Target: small ribosomal subunit protein bS20c from Ochrophyta; the sequence used may be one domain of it: MANNKSAVKRIKINERNRLVNRTYKGNVKSIIKVYLDNLKTYELSKTDENKNKVDESLKLAYSRIDKATKRNVFHKNKAARKKSQLANYLKMI
First parent sequence, a 90-residue minibinder: EPPFDYSEEESREAAKRLSEGSDEIGADFAIEYYGSNSNLDDDELEDATDAVLDSSKEERLKNKKKLKKLAEEKGEKEFAKVLEVLIEAQ

In silico complex, binder last:
């Protein structure tokens, strides 16, 4: 009757891993939203200040994606695709 | 200047994938923008949005239709309407 303790431990580890994944994904998602909002603002008003906000948030997004990739939240290929998508949105405008 | 933190090969491969859907860059921006407002707390919507954004050209329309239905089911009316416009343009 000793296997219930092992099963409970695995459930707790899986729950912790889900929370960590959700947190890293949420951080990436939040900075991407900020970047897309900054892009929209820059498209409407192409000032140096608005361009700086775009550039700063893009750098933060890349950093957050890299951190999530190191934690195995994102596969390396998905991280590369996401970075390229974000860069191309800026090139579009 | 944009930041380039990944290898030149990764950059070329990513640009190649996006240029295959060059008419779709604006559509992808709209999906990502309106999806980011809609699926902040919804893993199912997030996964379906990523499926569209990562789709080959052959699968993209099918996945957009699936995402639109899912958005409607979840009450994300603005996202669903944007998707309807994008589907009709294709």
């Amino acid at each position: 009757m000793a296997n219930n303790k092992s099963a409970v431990k695995r459930i707790k580890i899986n729950e912790r891993n889900r929370l960590v994944n959700r947190t890293y994904k949420g951080n990436v998602k939040s900075i991407i939203k900020v970047y897309l909002d900054n892009l929209k603002t820059y498209e409407l008003s192409k000032t140096d200040e608005n361009k700086n906000k775009v550039d700063e948030s893009l750098k933060l997004a890349y950093s957050r994606i890299d951190k999530a990739t190191k934690r195995n939240v994102f596969h390396k290929n998905k991280a590369a695709r996401k970075k390229s998508q974000l860069a191309n949105y800026l090139k579009m405008i | 200047e944009p930041p380039f933190d990944y290898s030149e090969e990764e950059s070329r491969e990513a640009a190649k994938r996006l240029s295959e859907g060059s008419d779709e860059i604006g559509a992808d921006f709209a999906i990502e923008y309106y999806g980011s407002n809609s699926n902040l707390d919804d893993d199912e919507l997030e996964d379906a949005t990523d499926a569209v954004l990562d789709s080959s050209k052959e699968e993209r329309l099918k996945n957009k239709k699936k995402l639109k239905k899912l958005a409607e089911e979840k009450g994300e009316k603005e996202f669903a309407k944007v998707l309807e416009v994008l589907i009709e343009a294709q």

Every structure and every outcome below is computed, not measured: binding effects are read from predicted complexes and from how favorable their interfaces look to the calculation.

## Variant 1: positions 3, 40 and 54

The P to V at position 3, L to Y at position 40 and D to W at position 54 variant probably binds less strongly than the parent sequence, by a plain predicted margin. Binder D54, on helix 3, packs on target R81 and forms a salt bridge with it. W54 still packs on R81 and adds target K78, but it carries no charge. Loss of that ion pair may contribute. L40, on helix 2, only grazes target K29, and Y40 has no steady contact. P3, in a loop, touches nothing on the target before or after. The three mutations come together, so none can be blamed alone. The parent sequence is unchanged.

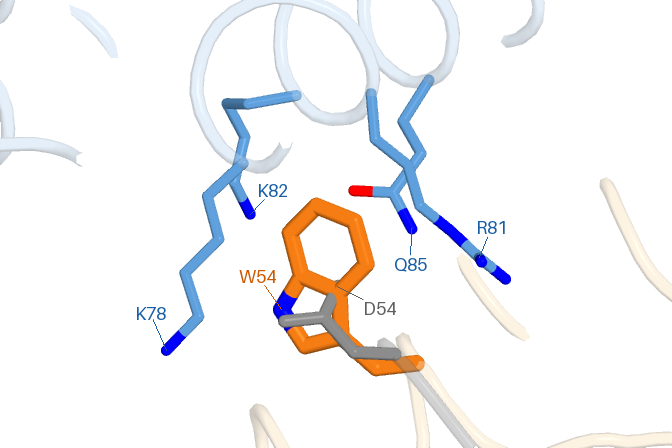
Close-up of D to W at position 54, with the old side chain in gray, the new one in orange and target residues K78, R81, K82 and Q85 in blue. Each close-up shows one of several predicted models, with close polar atoms joined by dashes; the text counts only contacts that most of the models share.

## Variant 2: position 32

Assessed: E to S at position 32. The binder is predicted to underperform the parent sequence, plainly but not drastically. In the parent, E32 sits mid-interface on helix 2. It packs on target I32, L36 and Y89, forms a salt bridge with target K82 and hydrogen-bonds to target Y89. The model of the S32 complex is too uncertain for its contacts to be read. A likely reason for the loss is size: serine is polar but short, and probably cannot cover the same surface or reach the same partners. E32 stays.

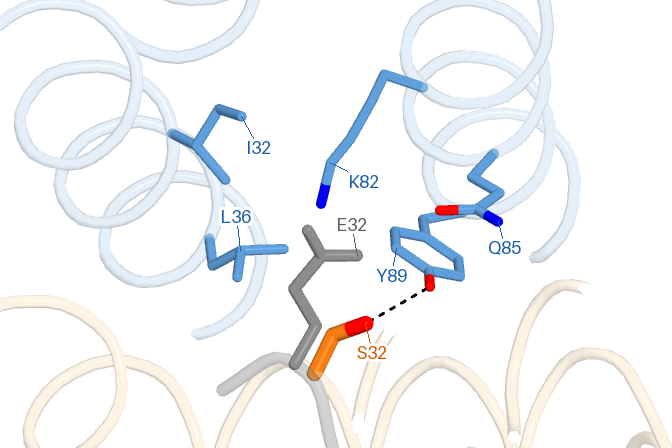
Close-up of E to S at position 32, with target residues I32, L36, K82, Q85 and Y89.

## Variant 3: position 28

Consider D to W at position 28. Relative to the parent sequence, the predicted affinity of this binder for the target is lowered, again by a plain margin. D28 lies on helix 2, where its backbone hydrogen-bonds to target Y89 and the residue packs on the same tyrosine. With W28, the prediction does not settle on a trustworthy arrangement, so no replacement contacts can be named. Tryptophan is far bulkier than aspartate, and the inference is that it crowds a place where the binder's backbone sits close to Y89. D28 is kept.

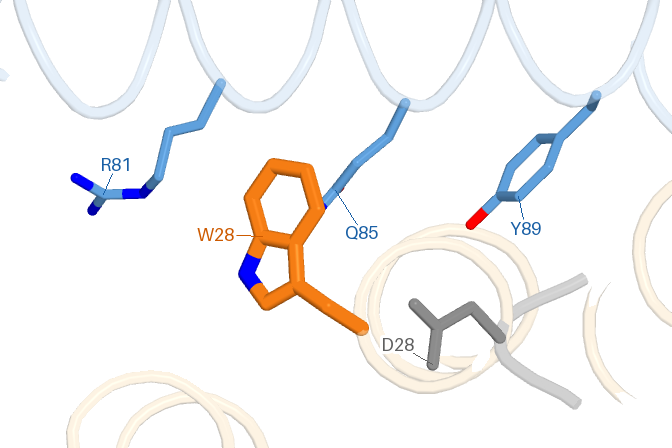
Close-up of D to W at position 28, with the variant laid onto the earlier design's pose and target residues R81, Q85 and Y89 drawn.

## Variant 4: positions 6, 25 and 33

The binder is changed by Y to F at position 6, I to A at position 25 and Y to F at position 33. What follows for predicted binding is a large impairment. On helix 2, I25 packs on target N88, Y89 and M92, while Y33 packs on target L36, D37 and K40 and hydrogen-bonds to D37. Y6, on helix 1, has no steady target contact. The new complex is not modelled confidently enough to compare contact by contact. Alanine offers less nonpolar surface than isoleucine, and phenylalanine lacks tyrosine's hydroxyl, so either interface mutation could plausibly cost binding. The trial does not separate them. The parent sequence stands.

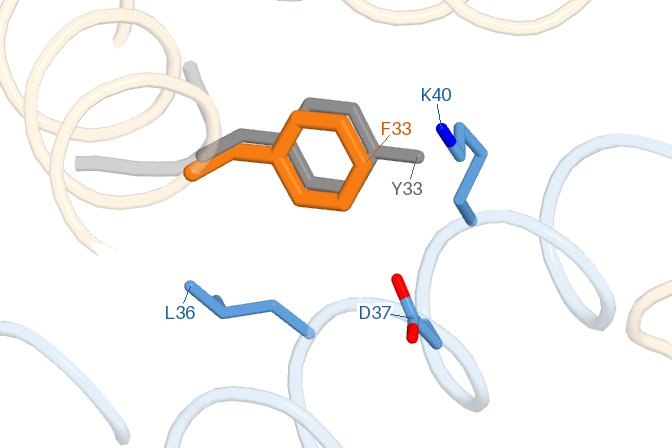
Close-up of Y to F at position 33, with target residues L36, D37 and K40.

## Variant 5: position 32 again

Our calculations indicate that E to F at position 32 disfavors complex formation with the target, by a plain margin. The parent's E32 combines packing on target I32, L36 and Y89 with a salt bridge to K82 and a hydrogen bond to Y89. The modelled F32 complex is unreliable, so its contacts remain unknown. Phenylalanine can supply nonpolar surface but cannot hydrogen-bond through its side chain. This suggests that bulk alone does not satisfy a site where a greasy patch and polar groups meet. E32 remains in the parent sequence.

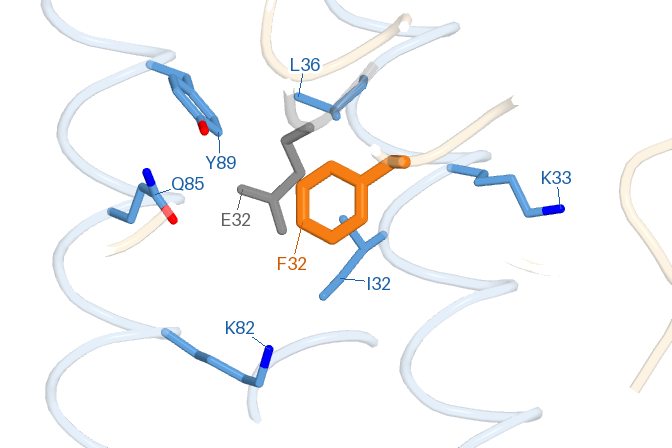
Close-up of E to F at position 32, with target residues I32, K33, L36, K82, Q85 and Y89.

## Variant 6: position 53

The L to Q at position 53 variant probably binds less strongly, with a plain predicted drop. L53 is on helix 3, and its recorded link to the target is a hydrogen bond from its backbone to target Q85. Q53 loses that bond and makes only slight contact with target R81 and Q85. The binder also shifts on the target: F29 gains packing on target K40, but E32 loses its hydrogen bond to target Y89. A polar side chain here seems not to repay the lost hydrogen bonds, though the shift makes cause and effect hard to separate. L53 is retained.

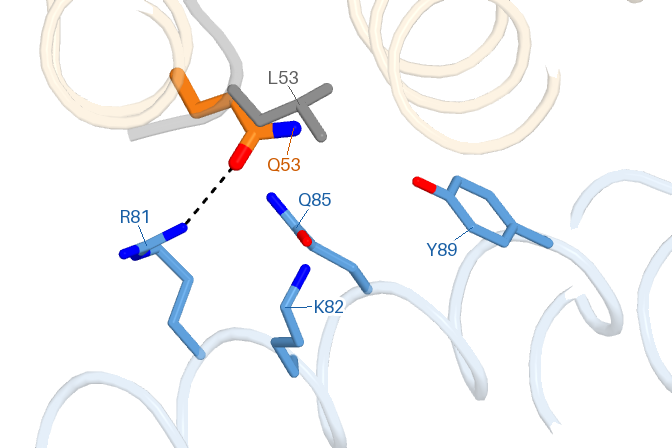
Close-up of L to Q at position 53, with target residues R81, K82, Q85 and Y89.

## Variant 7: positions 10, 18 and 42

Assessed: E to K at position 10, L to H at position 18 and D to S at position 42. The binder is predicted to perform like the parent sequence. E10 and L18 are on helix 1 and D42 is in a loop; none has a steady target contact, and neither do K10, H18 or S42. The binder's placement shifts somewhat, without a clear gain or loss. Residues this far from the target can often change with little direct effect, but only the combination is tested, and opposing effects could cancel. None of the three mutations is carried forward.

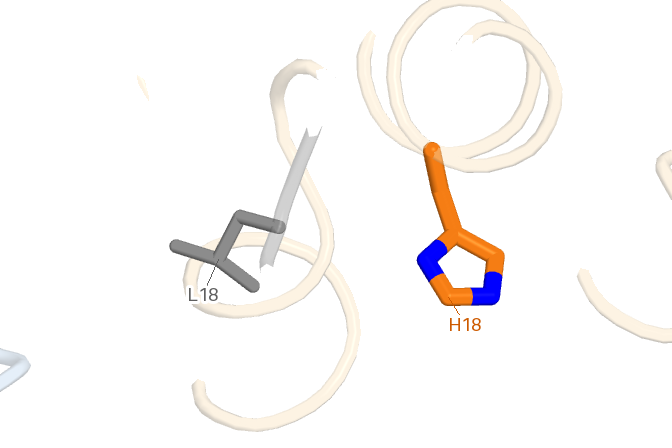
Close-up of L to H at position 18, with the old binder laid onto the new pose and no target residue close enough to be drawn.

## Variant 8: position 17

Consider R to S at position 17. Relative to the parent sequence, the predicted affinity of this binder for the target is lowered by a large margin. R17 lies on helix 1 and has no steady contact with the target, so the interface itself does not explain the result. The S17 complex is also modelled without confidence. Arginine is long and charged while serine is small and neutral, so R17 may matter within the binder, but that is only an inference. R17 stays.

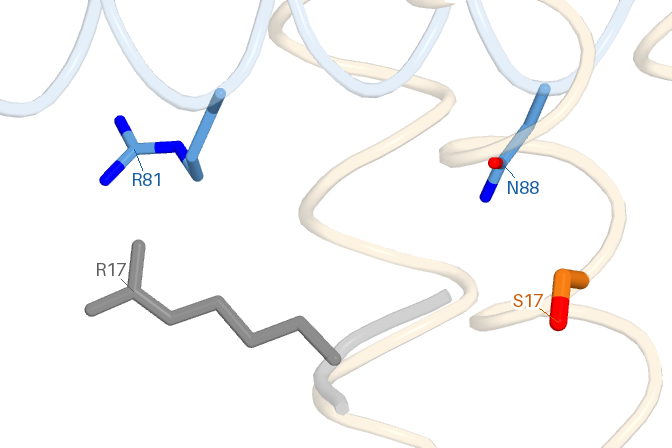
Close-up of R to S at position 17, with the variant laid onto the earlier design's pose and target residues R81 and N88 drawn.

## Variant 9: positions 18 and 33

The binder is changed by L to G at position 18 and Y to R at position 33. What follows for predicted binding is a large impairment. L18, on helix 1, has no steady target contact. Y33, on helix 2, packs on target L36, D37 and K40 and hydrogen-bonds to D37. No dependable picture of the new interface emerges. R33 would give up an aromatic ring and bring a positive charge near target K40, which makes it a reasonable suspect. Yet G18 could also disturb its helix, and the pair is not split. The parent sequence keeps L18 and Y33.

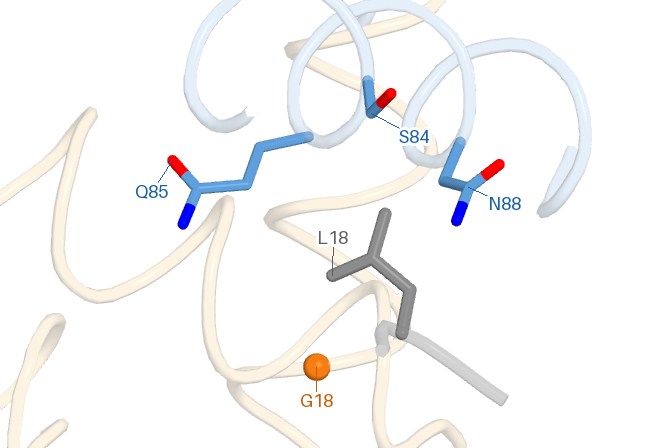
Close-up of L to G at position 18, with the variant laid onto the earlier design's pose and target residues S84, Q85 and N88 drawn.

## Variant 10: positions 11, 32 and 51

Our calculations indicate that S to A at position 11, E to Q at position 32 and A to E at position 51 together favor complex formation with the target, by a plain margin. Only position 32 touches the target. Q32 keeps the packing on target L36 and the hydrogen bond to target Y89, but gives up the packing on I32 and Y89 and the salt bridge with K82. Glutamine is close to glutamate in size and still polar, which may be why the change is tolerated. The source of the gain is unresolved, since positions 11 and 51 change too and the binder shifts. All three mutations enter the parent sequence.

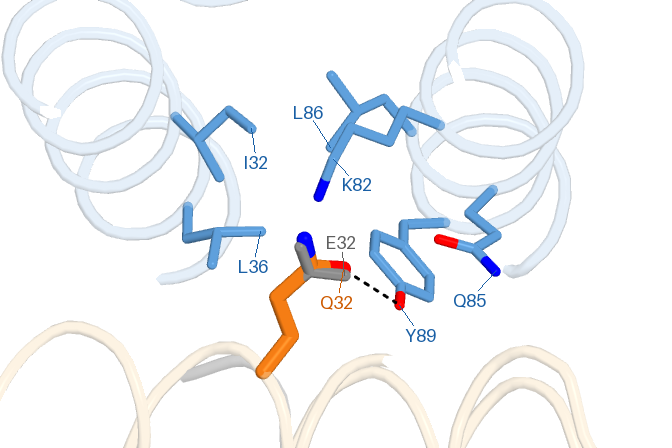
Close-up of E to Q at position 32, with target residues I32, L36, K82, Q85, L86 and Y89.

## Variant 11: positions 22 and 81

The S to G at position 22 and K to F at position 81 variant probably binds more strongly than the new parent sequence, with a plain predicted gain. S22 is in a loop and K81 on helix 5. Neither has a steady target contact, and neither G22 nor F81 acquires one. The contacts therefore do not explain the improvement. One possibility is that removing a positive charge from the binder helps against a lysine-rich target, but the trial does not isolate K81F from S22G. Both mutations are carried forward.

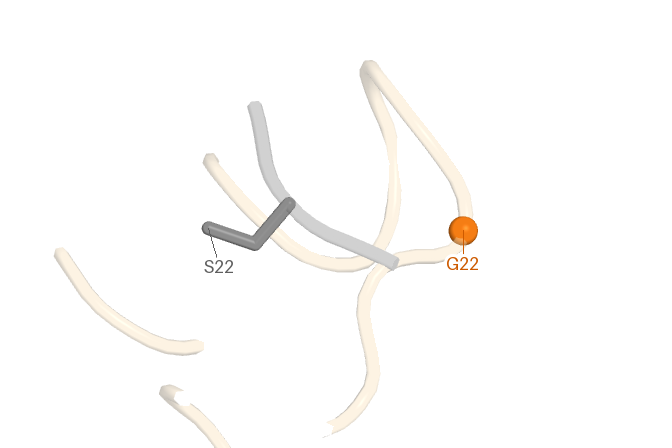
Close-up of S to G at position 22, with the old binder laid onto the new pose and no target residue close enough to be drawn.

## Variant 12: positions 1, 10 and 38

Assessed: E to Q at position 1, E to D at position 10 and S to A at position 38. The binder is predicted to underperform the parent sequence by a large margin. In the current parent, E10 on helix 1 forms a salt bridge with target K40, and D10 preserves it. Loop residue 1 and helix 2 residue 38 have no steady target contact before or after. Binder Y33 even gains a hydrogen bond to target D37. The listed contacts thus give no reason for so large a drop, and no single mutation can be held responsible. None is kept.

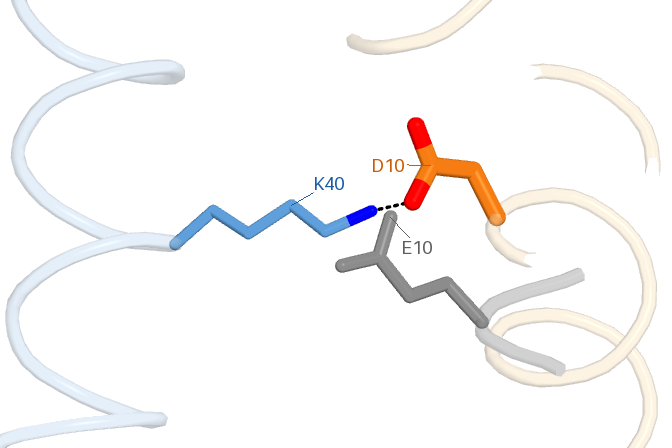
Close-up of E to D at position 10, with the old binder laid onto the new pose and target residue K40 drawn.

## Variant 13: positions 17, 29 and 40

Consider R to E at position 17, F to Y at position 29 and L to V at position 40. Relative to the parent sequence, the predicted affinity of this binder for the target is lowered by a large margin. F29, on helix 2, packs on target L36, L39, Y89 and M92. L40, on the same helix, now packs on target K29 and S30. R17 has no steady target contact. The variant's interface cannot be read with confidence. Tyrosine would place a hydroxyl in a largely nonpolar contact, but R17 was already sensitive when changed alone, so the blame stays shared. The parent sequence is unchanged.

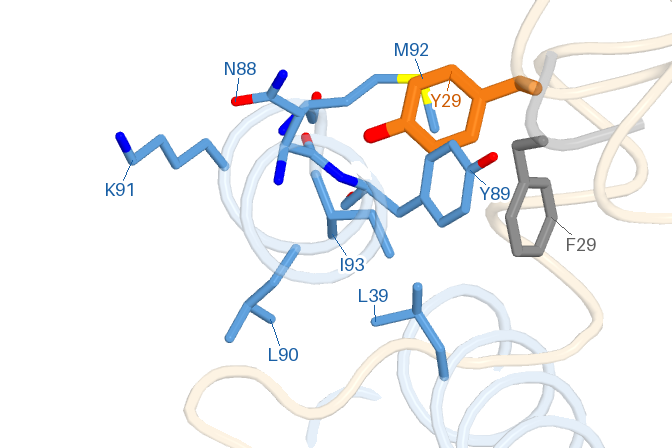
Close-up of F to Y at position 29, with the variant laid onto the earlier design's pose and target residues L39, N88, Y89, L90, K91, M92 and I93 drawn.

## Variant 14: position 29

The binder is changed by F to W at position 29. What follows for predicted binding is a large impairment. W29 keeps every target partner of F29, namely L36, L39, Y89 and M92, and adds K40. The binder shifts, however. Q32 gains packing on target I32 and D41 a salt bridge with R22, while Y33 loses K40, S36 loses K33 and D43 loses its salt bridge with K29. Tryptophan's extra size may push neighboring contacts out of place, so more contact at one residue need not mean a better interface. F29 stays.

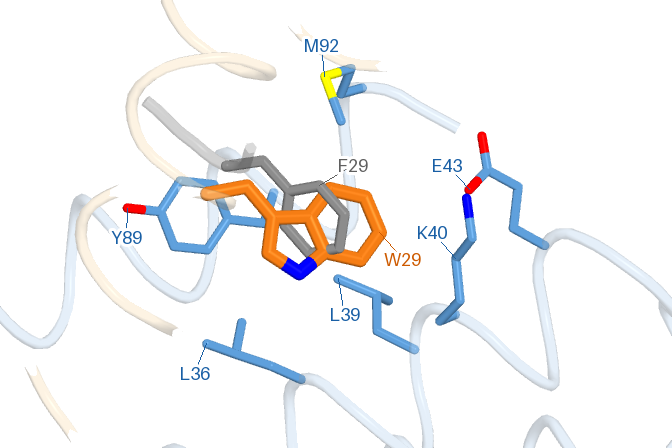
Close-up of F to W at position 29, with target residues L36, L39, K40, E43, Y89 and M92.

## Variant 15: position 25

Our calculations indicate that I to A at position 25 strongly disfavors complex formation with the target. I25, on helix 2, packs on target N88, Y89 and M92; A25 reaches only M92. Elsewhere, the backbone of D28 gains a hydrogen bond to target Y89 and Y33 gains one to D37, while N37 loses packing on target K33 and D43 its salt bridge with K29. The new hydrogen bonds evidently do not compensate in the prediction. The simplest inference is that alanine is too small to fill this nonpolar contact. I25 is kept.

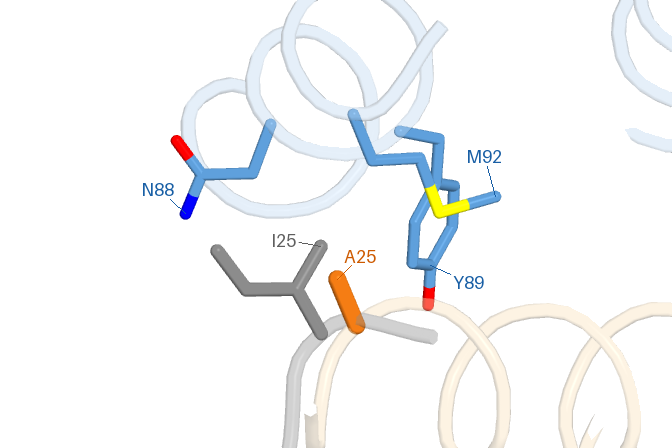
Close-up of I to A at position 25, with target residues N88, Y89 and M92.

## Variant 16: position 38

The S to A at position 38 variant probably binds more strongly than the parent sequence, by a plain predicted margin. Residue 38 is on helix 2 and has no steady target contact as either serine or alanine, so no direct interaction accounts for the gain. Alanine generally suits a helix better than serine, and a steadier helix 2 could present its neighbors more reliably; this remains an inference. The mutation is tested alone here, so the predicted benefit belongs to it in this background. A38 joins the parent sequence.

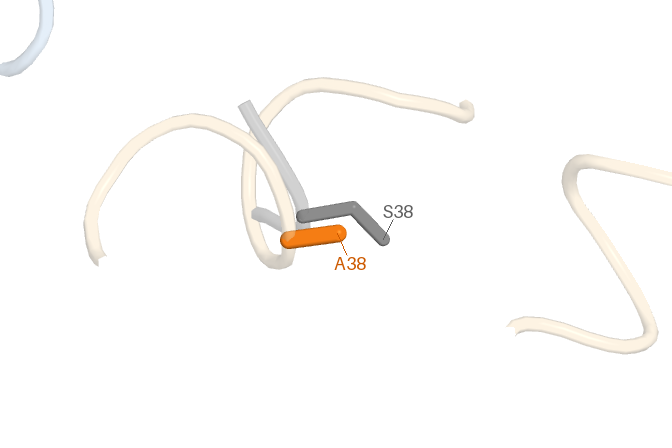
Close-up of S to A at position 38, with no target residue close enough to be drawn.

## Variant 17: positions 29, 37 and 42

Assessed: F to G at position 29, N to L at position 37 and D to T at position 42. The binder is predicted to underperform the parent sequence by a large margin. F29 now packs on target L36, L39, K40, Y89 and M92. N37, also on helix 2, packs on target K33 and hydrogen-bonds to it, while loop residue D42 has only a marginal contact with target K29. The altered complex is too poorly defined to list new contacts. Glycine removes the whole aromatic ring and leucine cannot replace asparagine's hydrogen bond; both may hurt, but their shares are unknown. The parent sequence stands.

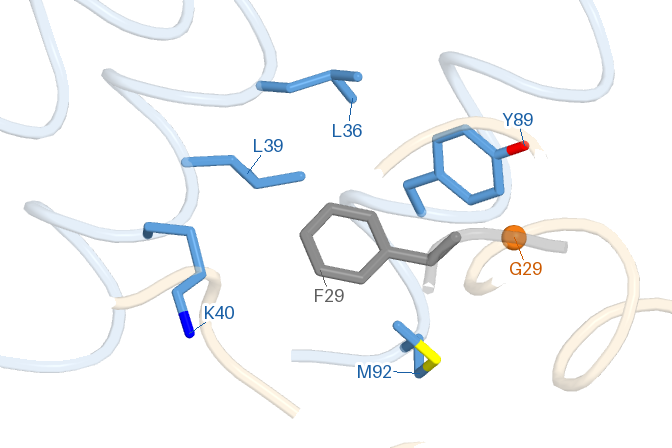
Close-up of F to G at position 29, with the variant laid onto the earlier design's pose and target residues L36, L39, K40, Y89 and M92 drawn.

## Variant 18: positions 46 and 47

Consider E to K at position 46 and D to M at position 47. Relative to the parent sequence, the predicted affinity of this binder for the target is lowered by a large margin. On helix 3, E46 packs on target K29 and forms a salt bridge with target K82, while D47 lightly touches target K25. The new interface is not confidently placed. The likely problem is charge: K46 would set a positive group among target lysines, and M47 removes a negative one. The two effects are not separated. E46 and D47 remain.

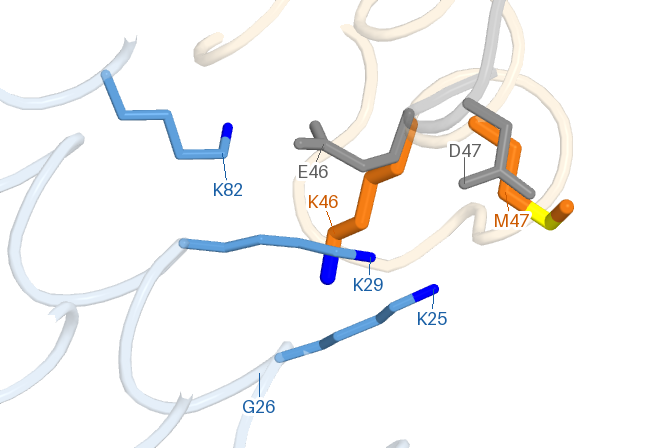
Close-up of E to K at position 46 and D to M at position 47, with the variant laid onto the earlier design's pose and target residues K25, G26, K29 and K82 drawn.

## Variant 19: position 32 once more

The binder is changed by Q to L at position 32. What follows for predicted binding is a large impairment. Q32 packs on target L36 and hydrogen-bonds to target Y89. Leucine is similar in size but has no polar group, and its complex is not modelled with confidence. The comparison suggests that the hydrogen-bonding ability of glutamine matters here, not merely its bulk. Q32 stays in the parent sequence.

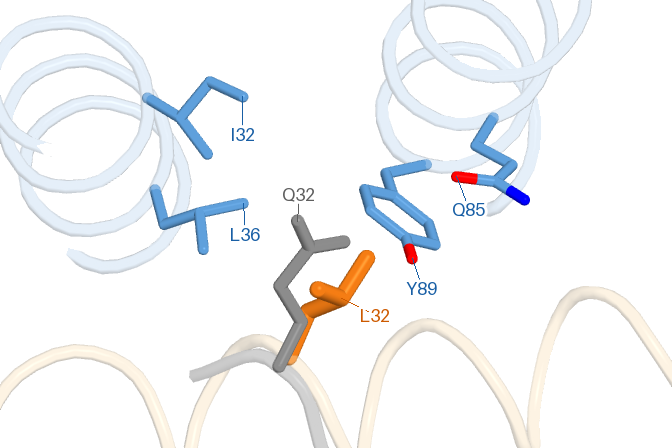
Close-up of Q to L at position 32, with the variant laid onto the earlier design's pose and target residues I32, L36, Q85 and Y89 drawn.

## The overall best

The best design is the parent sequence left after variant 16. It differs from the first by S11A, S22G, E32Q, S38A, A51E and K81F, and is predicted to bind far better than the starting binder.

Best design: EPPFDYSEEEAREAAKRLSEGGDEIGADFAIQYYGSNANLDDDELEDATDEVLDSSKEERLKNKKKLKKLAEEKGEKEFAFVLEVLIEAQ

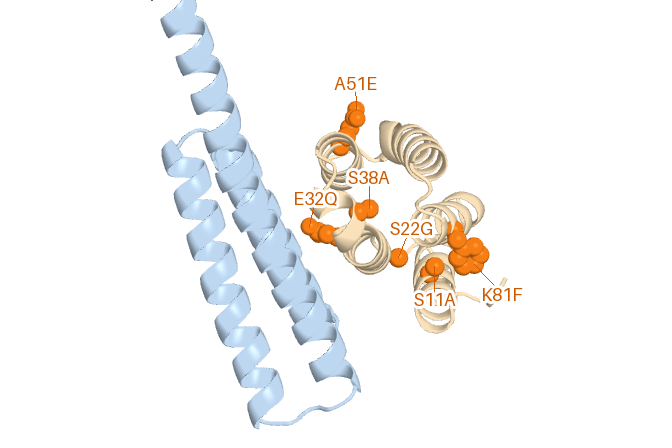
The whole final complex, with the target in pale blue, the binder in pale orange and the side chains that differ from the start as orange spheres.

## What this target wants from a binder

The predictions favor a binder whose helix 2 covers a nonpolar strip on the target and whose helix 3 lines up acids against its basic residues.

On helix 2, I25 and F29 meet target L36, L39, Y89 and M92. Position 25 wants a bulky nonpolar side chain; alanine alone is costly. Position 29 favors phenylalanine: tryptophan alone is much worse, and tyrosine and glycine appear only in losing combinations. Position 28 favors a residue no bulkier than aspartate requires, since tryptophan loses. Position 32 wants a polar side chain long enough to reach target Y89. Glutamine serves, while serine, phenylalanine and leucine all lose. Y33 is best left as tyrosine, though its replacements were never tested alone.

On helix 3, D43, E46, D50 and D54 pair with target R22, K29, K78, R81 and K82. Acidic side chains suit these places; a lysine at 46 or an uncharged tryptophan at 54 is best avoided, with the caution that both came with other mutations. L53 is also worth keeping.

Distance from the target is no guarantee of freedom. Replacing R17 is predicted to be very costly, while alanine at 38 helps, and neither residue has a steady target contact. The predictions favor protecting the nonpolar strip and the acidic row first, then testing such outlying positions one at a time.